Client: An exposed loop glutamate stands out at this site on 2,5-diamino-6-ribosylamino-4(3H)-pyrimidinone 5'-phosphate reductase from Methanomethylovorans.

The target is: MEGIKVRMHNAISLDGSILHFEPDLRQFYQLSAVFNADMVLVGSNTAKTGIEMFYPAIPKEESADFIKPLDKSQHCLPWIIPDSKGILKDVLHVLRRYEHCRDIIVLLTEKTPVSYIKYLEEREYDHHVVGHDHVDLRKALELVSQRYGARTIVTDAGATLNCQLLEQRLVDEISLLVSPVIVGDISVNLFTKLHSPKGGLKLELVKQEVLENDCIWLLYRVRYEQ

My starting nanobody is: EVQLVESGGRLVRTGGSLRLSCAASGFTFSSFTMGWFRQAPGKEREVVAAISFKGDVTWHADSVKGRFTISRDNAKNTVYLQMNSLKPEDTAVYYCAARGRSERLLLDVIYWGQGTQVTVSS

Predicted structure:
């Protein structure tokens, strides 16, 4: 099948939580590095949470932030971020400065505020309108394949974006780094927002590996019904 | 095909001035961010100045701020670096660079020139 391959990559606890445990980040990024992805699909709330976690005060913009970065093009992947509401307005420069972010492509809708579009234009961010009320994830994947030559995308997202992709039959593989921790009643399950077909969404095991620190890596292919 | 051709590098005395030019062809110049890099012997290549698509926003490294000025002429497909109050530490090979989206390759790309030598003597 021609098209783009989408892989979810998440660290989870044994009971499926994406929060409230310490993930093995070294092994997580080691596994991510071998995916040979062309682009990262980043959830806007995931990105905003990451900024708030590491930057108690948002650095001020400088003139360099209004110009497309010149010194990063060969070291890292471009990020694709659906942000129709513009929740990342005034903080995108933090992400663009990040050493592992080559640049940012913002996906918008017809309802995206004009002020956000102007903010993006003034700063030379690539942006595309794909959808009316919500970002059309299928059209977005087609657009990045055609306009940017992307063939393999890894997601860096939580339950909302990943479950939307799964429900629309847009995820080809699920990569899970399972930590030997049970979170319990405060668990935030990776799949909690998935509206699956009867009998659940079926998977085929592609690879499994026991890693350091009692972690297990699981790679599944998604098997969508007719 | 894509070409970035620098010119204007030469030997100048400390305190002198020099203007570098970079002629671009083979891509849509006005859709690319342009910049100047330099590489001194034994050092890493570093970005010196950058200029937005339209030329309305510029950036200069602290080491050259107030002495160097980047500009572009989109009608002539040319980017410039005016270098004033030159110092011996400005001695380097200066490279023109262009970053943008190639319609032909459908990729975000960076193109490089071959470089022009600037030597500042005491």
């Amino acid at each position: 099948m021609e098209g783009i391959k989408v892989r979810m990559h998440n660290a989870i606890s044994l009971d499926g939580s994406i929060l409230h445990f310490e993930p093995d980040l070294r092994q997580f990024y080691q596994l991510s590095a071998v995916f040979n992805a062309d682009m990262v699909l980043v959830g806007s709330n995931t990105a905003k949470t990451g900024i708030e976690m590491f930057y108690p005060a948002i650095p001020k913009e400088e003139s360099a932030d209004f110009i497309k970065p010149l010194d990063k093009s060969q070291h890292c992947l471009p990020w694709i971020i659906p942000d129709s509401k513009g929740i990342l307005k005034d903080v995108l420069h933090v992400l663009r400065r990040y050493e592992h972010c080559r640049d940012i492509i913002v996906l918008l809708t017809e309802k995206t505020p004009v002020s956000y579009i102007k903010y993006l234009e003034e700063r030379e961010y690539d942006h595309h309108v794909v959808g009316h009320d919500h970002v059309d994830l299928r059209k977005a994947l087609e657009l990045v394949s055609q306009r940017y030559g992307a063939r393999t995308i890894v997601t860096d997202a939580g339950a909302t974006l990943n479950c939307q992709l799964l429900e629309q039959r847009l995820v080809d593989e699920i990569s899970l780094l399972v930590s030997p921790v049970i979170v319990g009643d405060i668990s935030v399950n990776l799949f909690t927002k998935l509206h699956s077909p009867k009998g659940g969404l079926k998977l085929e095991l592609v690879k499994q590996e026991v890693l350091e620190n009692d972690c297990i890596w699981l790679l599944y292919r998604v098997r969508y019904e007719q | 095909e894509v070409q970035l051709v620098e010119s204007g590098g030469r030997l100048v005395r400390t305190g002198g001035s020099l203007r570098l030019s970079c002629a671009a062809s083979g891509f849509t110049f006005s859709s690319f961010t342009m910049g100047w890099f330099r590489q001194a012997p034994g050092k890493e290549r570093e970005v010196v100045a950058a200029i937005s698509f339209k030329g309305d926003v510029t950036w200069h490294a602290d080491s050259v701020k107030g002495r160097f000025t980047i500009s572009r002429d989109n009608a002539k497909n040319t980017v410039y670096l005016q270098m004033n109050s030159l110092k011996p530490e400005d001695t380097a090979v200066y490279y023109c660079a262009a970053r943008g989206r190639s319609e032909r390759l459908l990729l975000d790309v960076i193109y490089w020139g071959q470089g022009t030598q600037v030597t500042v003597s005491s």

How do they meet?

Consultant: That glutamate is Glu124, numbering each chain sequentially rather than by an antibody scheme. It hydrogen-bonds to the binder's Thr33 and Phe53 backbone. The binder also covers the target's Ile67 to Leu70 loop and reaches its Tyr148. The structures are computed, so every effect on binding is a prediction, not a measurement.

Client: What does A50W do in CDR2?

Consultant: Predicted affinity is far lower. Binder Ala50 rests against target Ile67, whereas the mutant cannot be placed reliably. There is probably no room for tryptophan.

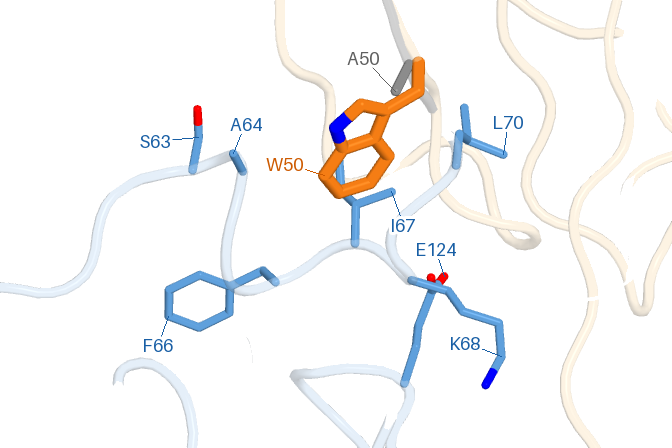
A50W overlaid on the earlier pose near target Ile67, with the old side chain gray, the new one orange and target residues blue. Throughout, dashed lines are the polar contacts of just the one model drawn; only those that persist from model to model count as bonds in the text.

Client: And F53R, in the same loop?

Consultant: It is predicted to stabilize the complex. Phenylalanine lies against target Lys68 and Glu124. Arginine gives up Lys68 but keeps the packing and backbone hydrogen bond with Glu124, adding a salt bridge that likely explains the gain. Although binder Thr33 loses touch with target Ile67, this mutant becomes the parent sequence, the basis for further mutations.

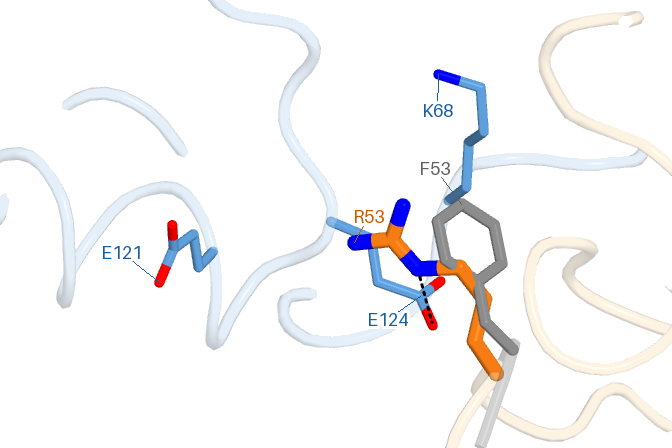
F53R with target Lys68, Glu121 and Glu124.

Client: What about A50N?

Consultant: Predicted affinity is lower. Alanine's fit against target Ile67 again gives way to an uncertain binding arrangement, suggesting that even a modestly larger, polar residue suits this spot poorly.

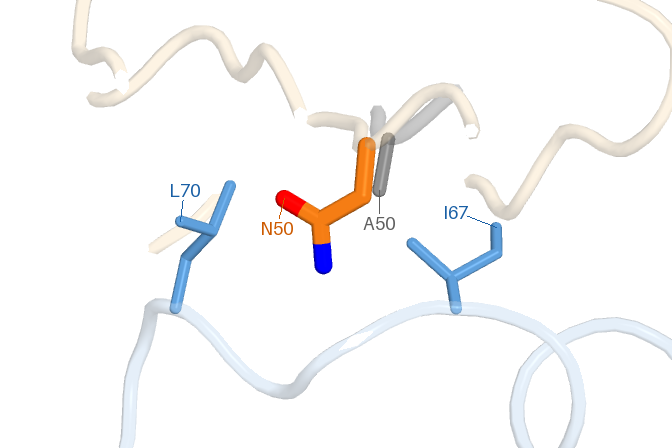
A50N with target Ile67 and Leu70.

Client: How does D108M in CDR3 fare?

Consultant: It is predicted to destabilize the complex greatly. Binder Asp108 contacts target Tyr148 and sits near the target's acidic Asp103 and Asp126. Removing its charge might seem helpful, but the mutant has no dependable pose, and the contacts do not explain the loss.

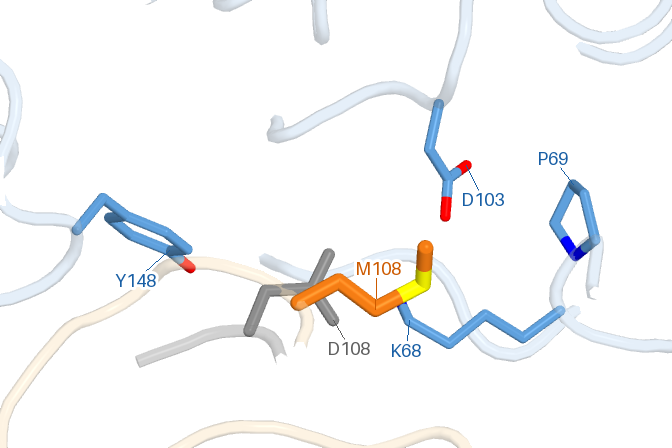
D108M overlaid on the earlier pose near target Asp103 and Tyr148.

Client: And T33D in CDR1?

Consultant: Predicted affinity is much lower. Threonine nestles against target Lys68 and Leu70 and hydrogen-bonds to Glu124. The mutant's placement is uncertain, but aspartate would plausibly replace that bond with repulsion.

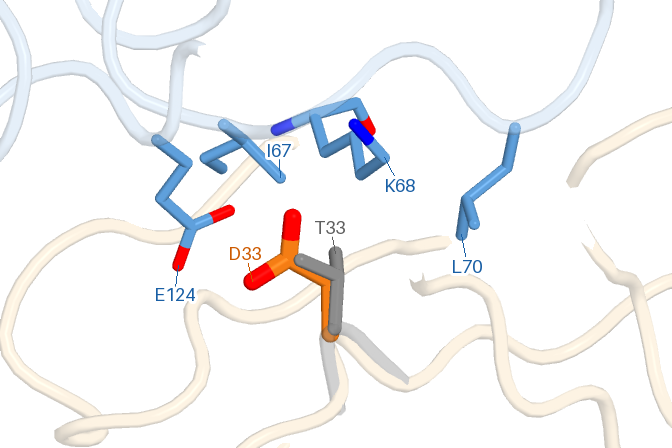
T33D overlaid on the earlier pose near target Lys68, Leu70 and Glu124.

Client: What happens with L106K in CDR3?

Consultant: Predicted affinity is higher, and the mutation joins the parent sequence. Leucine only grazes target Arg147 and Tyr148. Lysine lies against Tyr148 and hydrogen-bonds to the backbone of target Gln146, so its long chain and polar tip may both help. Binder Val47 meanwhile loses contact with target Asp71.

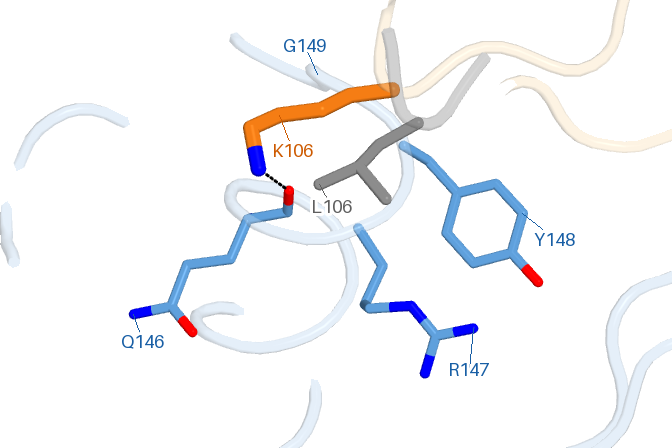
L106K near target Gln146 and Tyr148, with the old binder overlaid on the new pose.

Client: What about R99S, also in CDR3?

Consultant: Predicted affinity is about the same, so Arg99 stays. It covers target Lys68, Pro69 and Leu70, hydrogen-bonds to the Pro69 and Arg102 backbones, and forms a salt bridge with Asp103. Serine keeps only the Lys68 contact. Relief of repulsion from target Arg102 may compensate, as may binder Val47 regaining target Asp71.

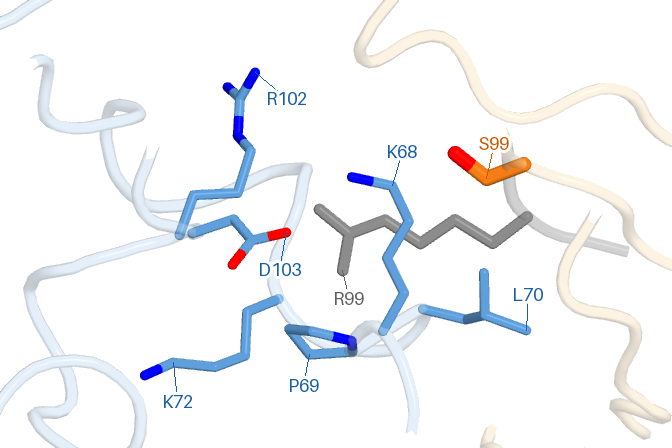
R99S with target Lys68, Pro69, Arg102 and Asp103.

Client: And I110T, further along that loop?

Consultant: This leaves predicted affinity essentially unchanged. Isoleucine just brushes target Leu70 and Gln74, and threonine makes no lasting contact, so there seems little to lose. The parent sequence keeps Ile110.

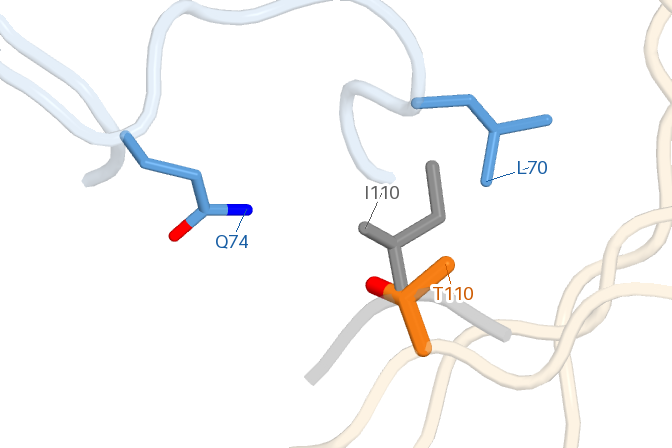
I110T with target Leu70 and Gln74.

Client: What does R101Y do in CDR3?

Consultant: It is predicted to stabilize the complex and is carried forward. Both residues pack against target Arg147 and Tyr148 and hydrogen-bond to the Arg147 backbone. Tyrosine does so without putting a positive charge beside Arg147, which is probably its advantage. The gain comes even though binder Lys106 loses its bond to target Gln146.

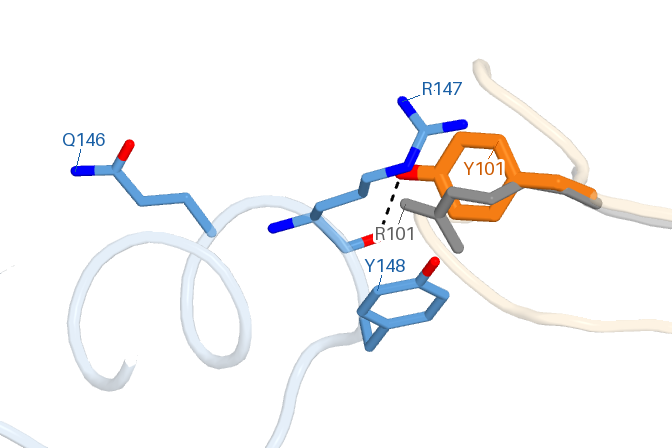
R101Y with target Gln146, Arg147 and Tyr148.

Client: And Y101K?

Consultant: The mutant has far lower predicted affinity. Lysine keeps tyrosine's contacts but restores positive charge beside target Arg147, supporting the repulsion explanation. Salt bridges also disappear between binder Glu103 and target Arg147, and between binder Arg99 and target Asp103.

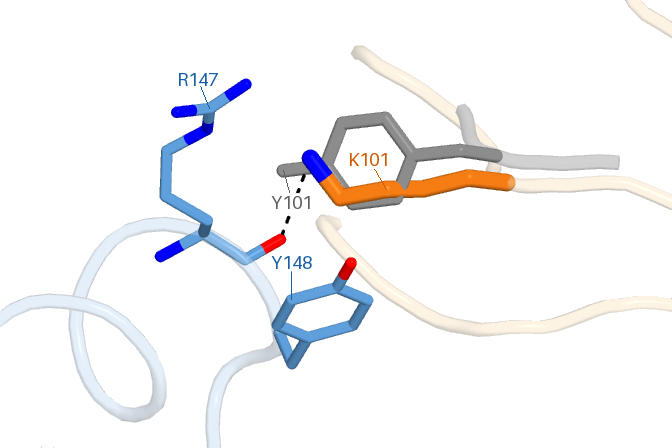
Y101K with target Arg147 and Tyr148.

Client: How does R53Y compare?

Consultant: Predicted affinity is lower. Tyrosine preserves the packing and backbone hydrogen bond with target Glu124 but cannot form the salt bridge. With both aromatic residues trailing arginine, charge appears to be what counts.

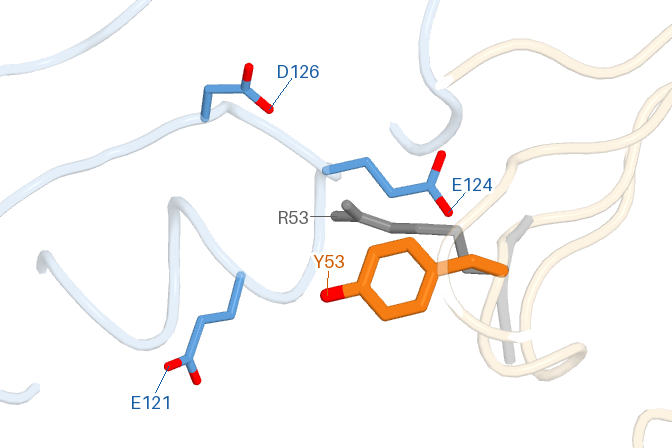
R53Y with target Glu121, Glu124 and Asp126.

Client: What about R99Y?

Consultant: A large destabilization is predicted. Tyrosine still meets target Lys68 and Leu70 but loses arginine's bonds to Pro69 and Asp103. Binder Tyr101 and Glu103 also lose interactions at target Arg147 and Tyr148, although binder Leu107 and Asp108 gain contact with Tyr148. Since serine was tolerated, the likelier problem is a bulky ring unsettling CDR3.

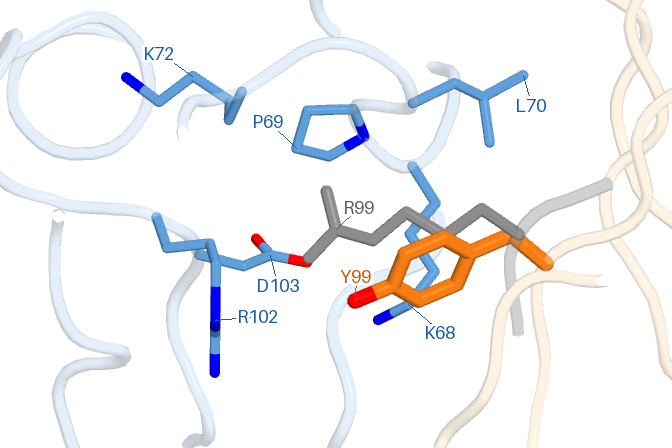
R99Y with target Lys68, Pro69, Leu70 and Asp103.

Client: And I110F?

Consultant: It lowers predicted affinity. Phenylalanine presses against target Leu70, which isoleucine only skims, but binder Arg99 loses its salt bridge to target Asp103. Serine at 99 managed without that bridge, so the explanation is incomplete; added bulk may disturb the loop.

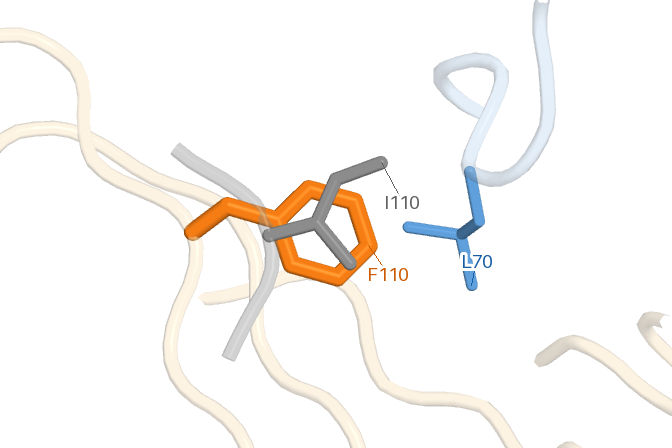
I110F with target Leu70.

Client: What does K106T do?

Consultant: It is predicted to destabilize the complex. In this parent sequence, lysine lightly touches target Gln146 through Gly149, while threonine grazes only Gln146 and Arg147. The cost may be indirect: binder Tyr101 loses its hydrogen bond to target Arg147 and its packing with Tyr148, and binder Arg99 loses its salt bridge.

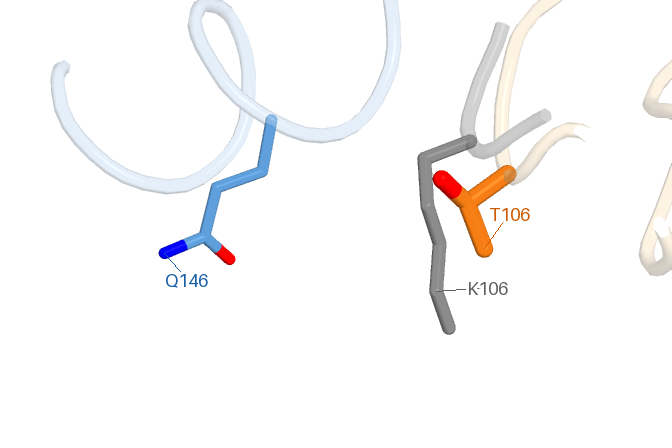
K106T near target Gln146, with the old binder overlaid on the new pose.

Client: Which design comes out best overall?

Consultant: The one carrying F53R, L106K and R101Y, with far higher predicted affinity than the start and a confidently modelled interface.

Its sequence is: EVQLVESGGRLVRTGGSLRLSCAASGFTFSSFTMGWFRQAPGKEREVVAAISRKGDVTWHADSVKGRFTISRDNAKNTVYLQMNSLKPEDTAVYYCAARGYSERLKLDVIYWGQGTQVTVSS

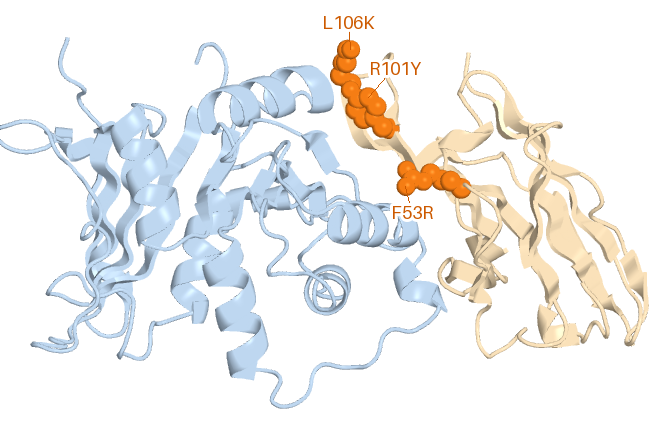
The final complex, with the target pale blue, the binder pale orange and the side chains changed by F53R, R101Y and L106K as orange spheres.

Client: So what does this target want from a binder?

Consultant: The predictions favor arginine at binder position 53 and the hydroxyl of Thr33, both facing target Glu124. At target Arg147 and Tyr148, they favor a neutral aromatic at binder position 101, with Glu103 supplying the opposite charge and a long lysine at 106 alongside. Binder Phe37, Val47, Ala50, Val57 and Trp59 provide nonpolar packing along the target's Ala64 to Asp71 stretch.

They also favor keeping binder position 50 small and retaining Asp108 despite its acidic neighbors. Positions 99 and 110 tolerate serine and threonine respectively. The things to avoid are aromatic bulk at those two positions, negative charge at 33 and positive charge at 101.